# Mutating a minibinder against a bacterial HEPN domain-containing protein

## The starting design

The starting design was a 70-residue minibinder, with two helices joined by a short loop and followed by a tail. It lay against a bacterial HEPN domain-containing protein.

Target: MAKLAQAWQRSSREDFKVAKSLFDNKHYAYCLFFCHLAVEKALKRIYLLRQQKLPPFVHNLVRIADESGLQLDNALRMDLQELTTFNIKARYEIVKAQFHRQANKSYTQKWPTRSTEILNLLKKAR

Starting binder: MTLKEKVKKAIKDAFELVSIVRSQGVKSEEELEELLIDFLPDSFELILEEEKNEEENSGNSKGSKKKKKN

In silico complex, binder last:
Amino acid sequence: MAKLAQAWQRSSREDFKVAKSLFDNKHYAYCLFFCHLAVEKALKRIYLLRQQKLPPFVHNLVRIADESGLQLDNALRMDLQELTTFNIKARYEIVKAQFHRQANKSYTQKWPTRSTEILNLLKKAR
Amino acid sequence: MTLKEKVKKAIKDAFELVSIVRSQGVKSEEELEELLIDFLPDSFELILEEEKNEEENSGNSKGSKKKKKN
């Protein structure tokens, strides 16, 4: 249990480092995808610590957070909803090209900052 | 787009993702392999779900819609 939680924390930090590097190299859509992955792993760690069982194998961040017992204020819930879409859009054939056009610098630049805030909040949540 | 074409594109997109992530210098080759292994099956599930929904919507039967699972 402690080993798995620590592994998720490390993997989350690595994925966020990838997200920031992708932003700096103008790979905005993939930056968003990795922002989602970093937050997902942080939430799965919290789920494990709070529920003492494996989290569901899903990409829906709100579902992981709600089932873990975290209390989400409205702003955080909306952020997690939007982050969730980045994982789906990066994979879904019909929408992927549209997502890469939508993910310009202006749209994307807030998400590394918001993800930092979310990840710090989740670190404090035990 | 045919099923085969969708699968080929998903594989190509996954290798493109891995190539771009490799260039960032953060992940080991082992971690890049894990990324590919995690990415592709989820992409295939989305393709299969899309194919199933298209057949059901194109069918003449009573369009019984099942609740989607993630």

On the binder's first helix, L17, I20 and V21 covered a largely hydrophobic target patch formed by V18, H27, Y30 and F34, while Q24 hydrogen-bonded to the target's S21 and N25. In the loop, V26 and K27 rested on target V18, and K27 formed a salt bridge with target D15. The second helix set L35 against target F34 and F39 against target F33, and gathered F39, D42 and L46 around target R91.

Nothing was measured in a lab: the structures and the effect of each mutant were all computed predictions. Every mutation was in the binder, and each mutant was built on and compared with the template, the best design up to that point.

## E16D, Q24R, L35D

With E16D, Q24R and L35D, predicted affinity was far lower, and the model could not place the binder reliably. L35 had lain against target F34, and a charged aspartate there would be costly to bury. Arginine also replaced the glutamine that bonded to target S21 and N25, so either change could have contributed. The starting design remained the template.

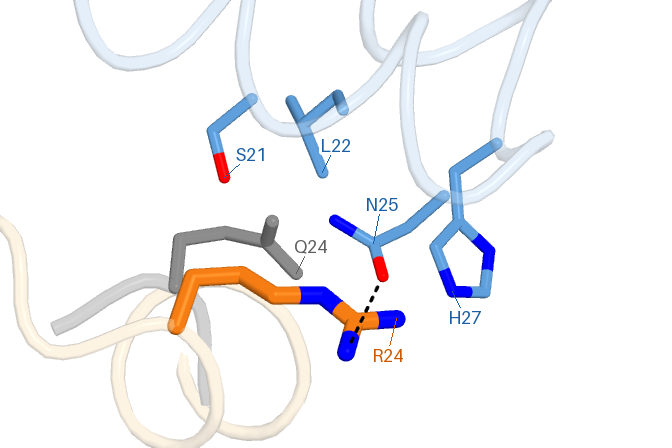
Q24R beside target S21, L22, N25 and H27, with the old side chain in gray, the new one in orange and target residues in blue. Here and below, any dashes link polar atoms that lie close in one sampled model; the description keeps to bonds found in a majority of the models.

## V26Q, S43A, E50M

The mutant carrying V26Q, S43A and E50M ranked far lower and was dropped. No dependable binding mode emerged. S43 and E50 had only grazed the target, whereas V26 had sat against its K17 and V18, making the loss of that compact hydrophobic group a plausible cause.

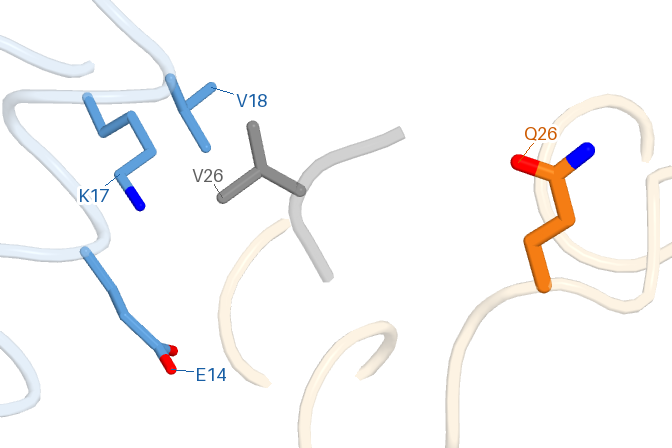
V26Q laid onto the earlier design's pose, with target E14, K17 and V18.

## K9A, Q24Y, S43K, E50D

Together, K9A, Q24Y, S43K and E50D were predicted to destabilize the complex severely, so the template stood. The binder's placement was again uncertain. Of the replaced residues, only Q24 had made substantial contact, although a lysine at 43 might also have been repelled by the nearby target R91.

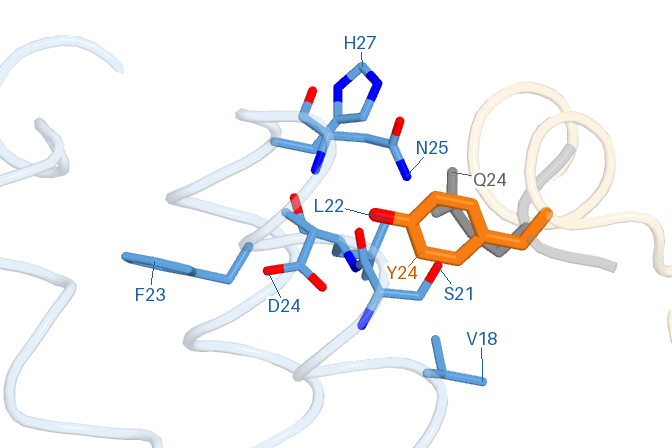
Q24Y laid onto the earlier design's pose, near target S21, L22, N25 and H27.

## K6R, S23K, K27Y, E31R

K6R, S23K, K27Y and E31R gave higher predicted affinity, and this mutant became the template. E31 had faced another negative charge, target E14. Arginine turned that repulsion into salt bridges with target E14 and D15 and added a hydrogen bond to S11, despite approaching the target's positive K41.

Tyrosine at 27 exchanged the lysine's salt bridge to target D15 for a hydrogen bond, and its ring reached target F34 as well as V18. Positions 6 and 23 stayed off the interface. The changes at 27 and 31 were thus the likely source of the gain, though neither was tested alone.

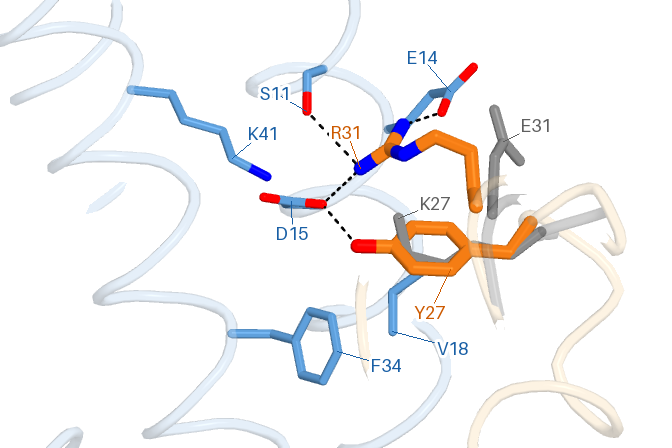
K27Y and E31R among target S11, E14, D15, V18, F34 and K41.

## D13E, Q24N, F39L, L46M

Combining D13E, Q24N, F39L and L46M was computed to be strongly unfavorable, and none was kept. The binder settled in a different position. Residue 13 lost a salt bridge to target K96, the shorter N24 no longer bonded to target S21 and N25, and both 39 and 46 left target R91. Even the unmutated I20 came off target H27 and Y30, so the disruption spanned both helices.

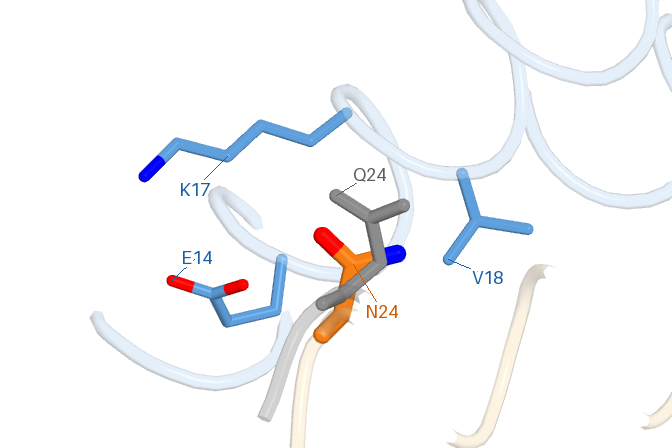
Q24N with the old binder laid onto the new pose, near target E14, K17 and V18.

## D13N, Q24M, L46Y, E50A

A large fall in predicted affinity followed D13N, Q24M, L46Y and E50A, leaving the template unchanged. Neutral N13 hydrogen-bonded to target K96 but could not form a salt bridge. M24 occupied the glutamine's site without its hydrogen bonds, Y46 traded target R91 for I88, and A50 hardly reached target Y92. These losses may have added up.

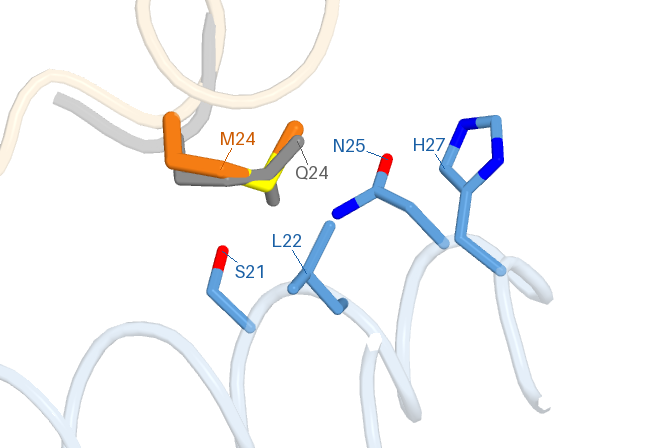
Q24M beside target S21, L22, N25 and H27.

## I20N, Y27K, F39W

I20N, Y27K and F39W produced a mutant that ranked much lower and was set aside. Polar N20 kept target Y30 but lost H27. The restored lysine at 27 found no lasting partner, and its neighbor V26 also lost contact, which suggested that the loop had come loose. W39 still lay against target F33 and R91, though without a backbone hydrogen bond that F39 had made to R91.

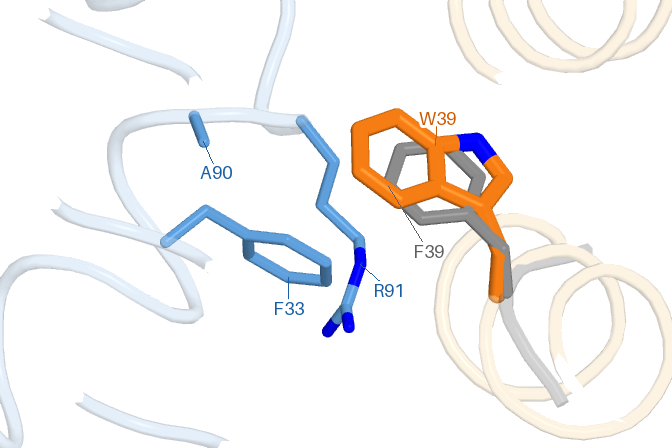
F39W against target F33, A90 and R91.

## D13E, Y27W, E50K

The set D13E, Y27W and E50K was predicted to destabilize the complex greatly and was not adopted. E13 retained the salt bridge to target K96. Tryptophan still covered target V18 and F34 but lost the tyrosine's hydrogen bond to D15, while K50 left target Y92. The binder moved and V26 lost its contacts, perhaps because the larger ring fitted poorly beside it.

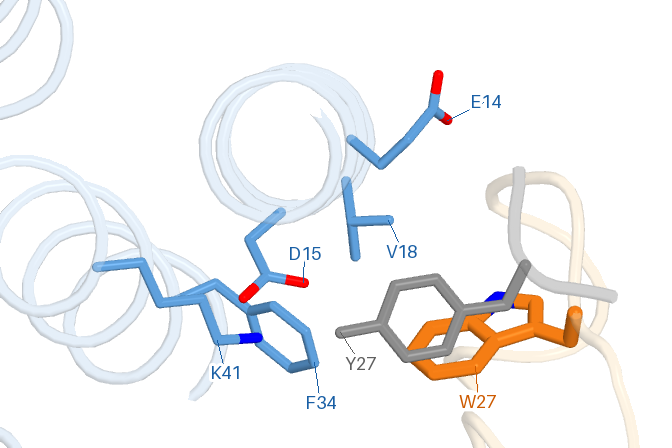
Y27W among target E14, D15, V18, F34 and K41.

## K9A, D42N, E50V

Predicted affinity was lower with K9A, D42N and E50V, and the template stayed. Asparagine has nearly the shape of aspartate but no charge: it kept the hydrogen bond to target H59 and lost the salt bridge to R91. That was a plausible cost, although V50 also gave up target I94 and the backbone bond from F39 to target R91 disappeared.

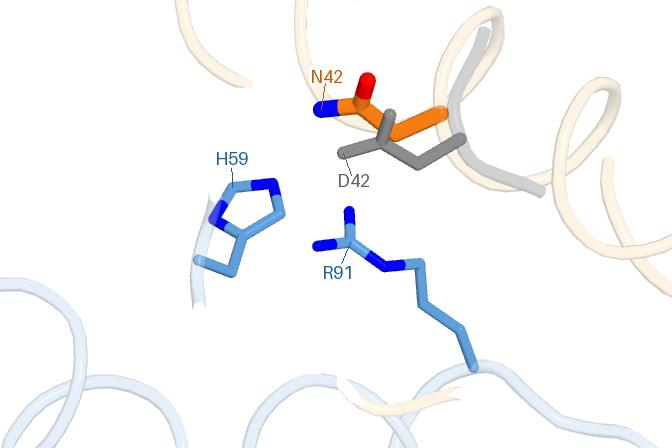
D42N beside target H59 and R91.

## P41I, G63S, K66L

The P41I, G63S and K66L mutant ranked higher and took over as the template. None of these positions held a persistent contact before or after. F39 even lost its backbone bond to target R91, and E50 its contact with target I94, so the contacts did not explain the gain. Removing a proline, which interrupts helical hydrogen bonding, might have steadied the second helix.

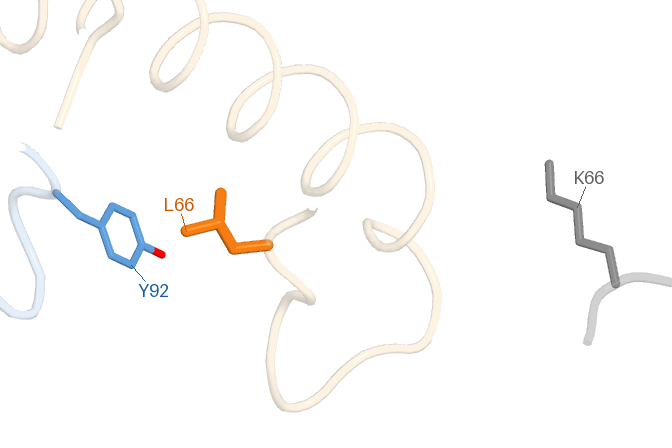
K66L with the old binder laid onto the new pose, and target Y92.

## L17F, I20Y, Q24E, L66W

Introducing L17F, I20Y, Q24E and L66W was computed to be highly unfavorable, and the mutant was discarded. The prediction offered no trustworthy arrangement of the two chains. L17 and I20 had both rested on target Y30, and two aromatic rings a helical turn apart may have overcrowded that surface.

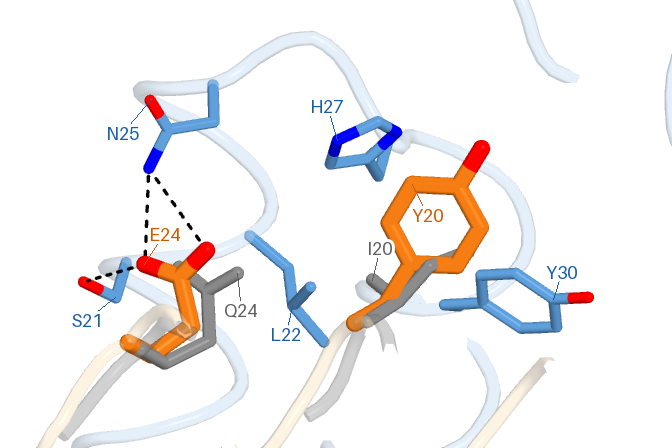
Q24E and I20Y near target S21, L22, N25, H27 and Y30.

## Q24E, D42N, E50L, L66G

With Q24E, D42N, E50L and L66G, the design ranked lower, so the template was retained. E24 preserved the hydrogen bonds to target S21 and N25, L50 stayed on target Y92, and position 66 remained out of contact. The clear loss was once more the salt bridge from 42 to target R91, strengthening the inference that this charge mattered.

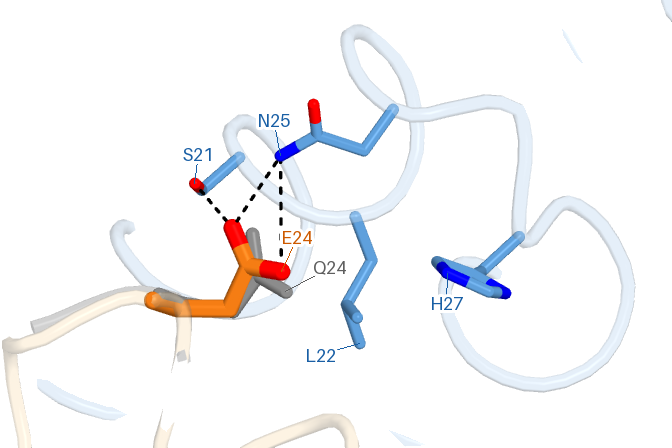
Q24E beside target S21, L22, N25 and H27.

## I20Q, V21A, V26M, D42N

I20Q, V21A, V26M and D42N lowered predicted affinity sharply and were not carried forward. The model found no convincing fit. Along with neutralizing the partner of target R91, these mutations put a polar group by target Y30 and shrank the side chain covering target V18 and F34, probably weakening the hydrophobic center of the interface.

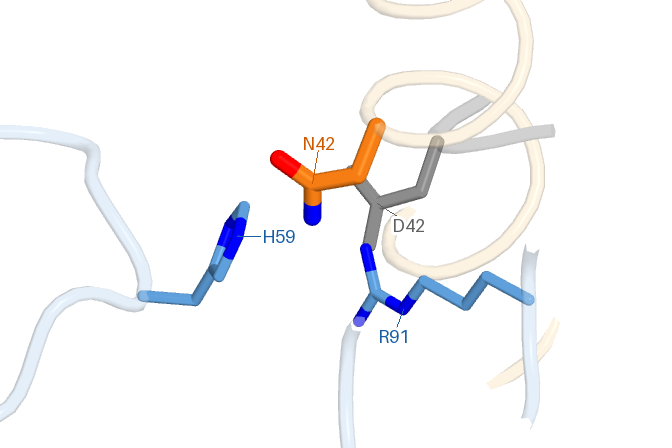
D42N with target H59 and R91.

## Q24Y, V26W, F39W, K68V

The combination of Q24Y, V26W, F39W and K68V was predicted to destabilize the complex, and the template held. Y24 made a backbone hydrogen bond with target S21 but none to N25. W26 touched only target K17, where valine had also reached E14 and V18, suggesting a poor fit for the large ring. New contacts from W39 to target A90 and from V68 to target N60 and T84 apparently did not compensate.

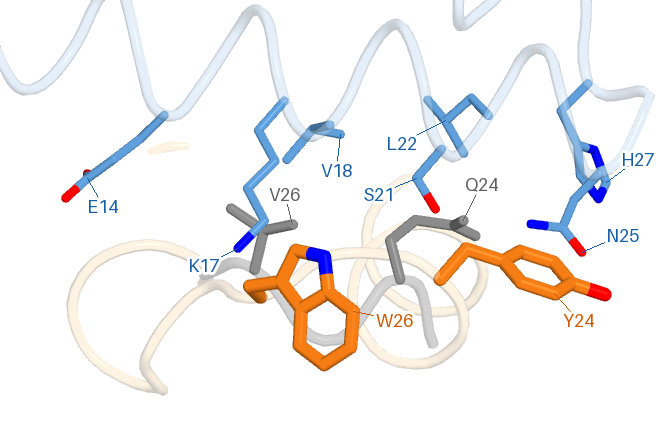
Q24Y and V26W along target E14, K17, V18, S21, L22, N25 and H27.

## K9L, E16K, Q24F, F39R

K9L, E16K, Q24F and F39R left predicted affinity about the same, and the template was not replaced. F24 lost the glutamine's hydrogen bonds but spread over target V18, S21, L22 and N25. R39 left target F33 and bonded to the backbone of A90, while binder L17 picked up target F33 and F34.

Salt bridges from binder positions 9, 13 and 31 to target E93, K96 and E14, respectively, were lost. The added packing may have offset these losses. In this setting, neither Q24 nor F39 was indispensable.

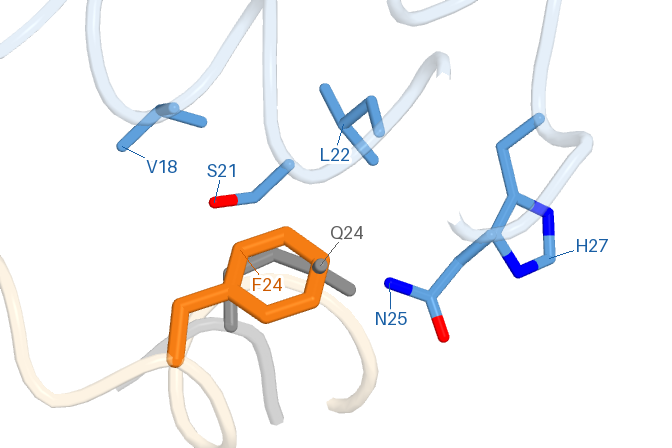
Q24F against target V18, S21, L22, N25 and H27.

## V21D, L35I, D42N, N70E

The mutant with V21D, L35I, D42N and N70E ranked far below the template and was dropped. Its position on the target could not be resolved. V21D put a charge where valine had met target V18 and F34, a likely burial penalty. The other mutations confounded that reading, since L35 had also contacted target F34 and D42 had paired with target R91.

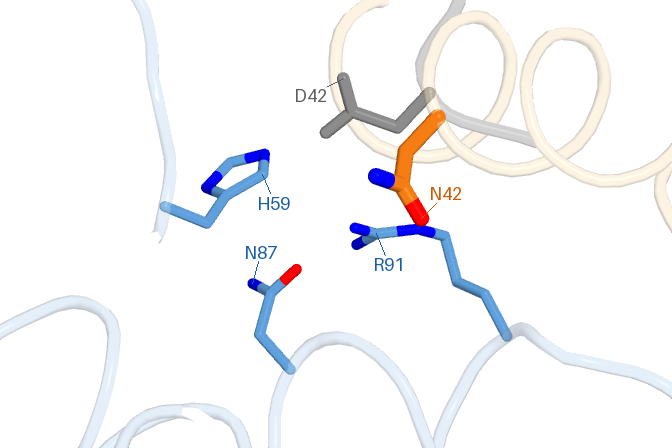
D42N laid onto the earlier design's pose, with target H59, N87 and R91.

## K9L, S58G, K68R

After K9L, S58G and K68R, the ranking was essentially unchanged, as was the template. Positions 58 and 68 stayed clear of the target. K9 had formed a salt bridge with target E93 while sitting near the positive K96. Leucine removed both attraction and repulsion, which may explain why so little changed.

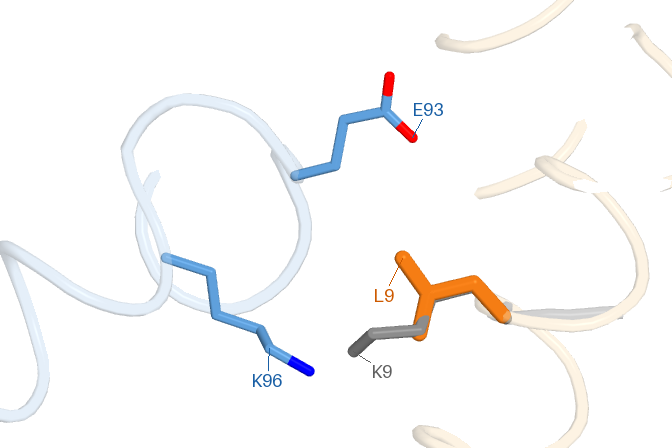
K9L near target E93 and K96.

## I20R, Q24M, Y27E, E50P

I20R, Q24M, Y27E and E50P were computed to be very unfavorable as a group, and none was retained. No reliable docking was obtained. Glutamate at 27 would have faced the target's acidic E14 and D15, arginine replaced a hydrophobic contact with target Y30, and proline could have distorted the second helix.

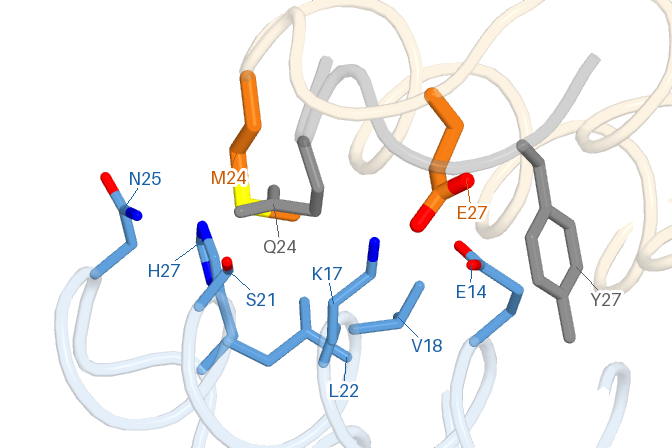
Q24M and Y27E near target E14, K17, V18, S21, L22, N25 and H27.

## Q24N, V26I, S43W, E50S

Predicted affinity fell with Q24N, V26I, S43W and E50S, so the template remained. I26 kept the valine's contacts, and W43 and S50 gained hydrogen bonds to target E93 and Y92. However, the shorter N24 lost its bonds to target S21 and N25 along with contact with L22, and F39 slipped off target F33. Those losses seemingly outweighed the new bonds.

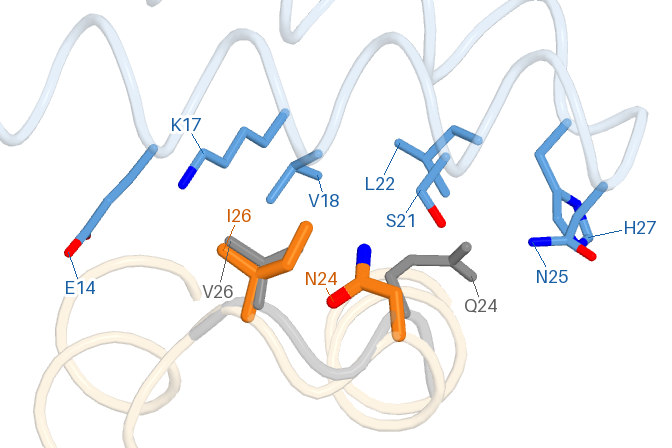
V26I and Q24N along target E14, K17, V18, S21, L22, N25 and H27.

## The resulting design

The best design carried K6R, S23K, K27Y and E31R together with P41I, G63S and K66L. It ranked higher than the starting design, and its interface was predicted with confidence.

Final binder: MTLKERVKKAIKDAFELVSIVRKQGVYSEERLEELLIDFLIDSFELILEEEKNEEENSGNSKSSKLKKKN

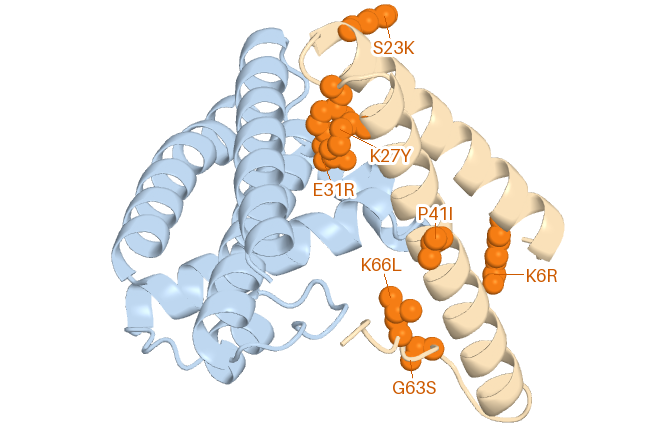
The whole final complex, with the target in pale blue, the binder in pale orange and side chains that differ from the start as orange spheres.

## What the target wanted from a binder

Because mutations came in groups, each preference was an inference. The predictions favored modest aliphatic side chains at binder positions 17, 20, 21, 26 and 35, covering the target surface around V18, Y30 and F34. Every mutant that put a polar, charged or aromatic residue at one of these positions ranked lower.

Around that center, they favored complementary polar groups. Tyrosine at 27 combined a ring for target V18 and F34 with a hydroxyl for D15, and arginine at 31 matched the acidic E14 and D15. Aspartate at 42 suited target H59 and R91, with F39 and L46 flanking that arginine, and aspartate at 13 paired with target K96. Glutamine at 24 reached target S21 and N25, although phenylalanine there and arginine at 39 were tolerated together. Position 9 appeared permissive.

The predictions argued against placing charge on the hydrophobic patch, presenting acids to the target's E14 and D15, shortening residue 24 to asparagine, or neutralizing D42. They also hinted, less firmly, that the second helix was better without a proline.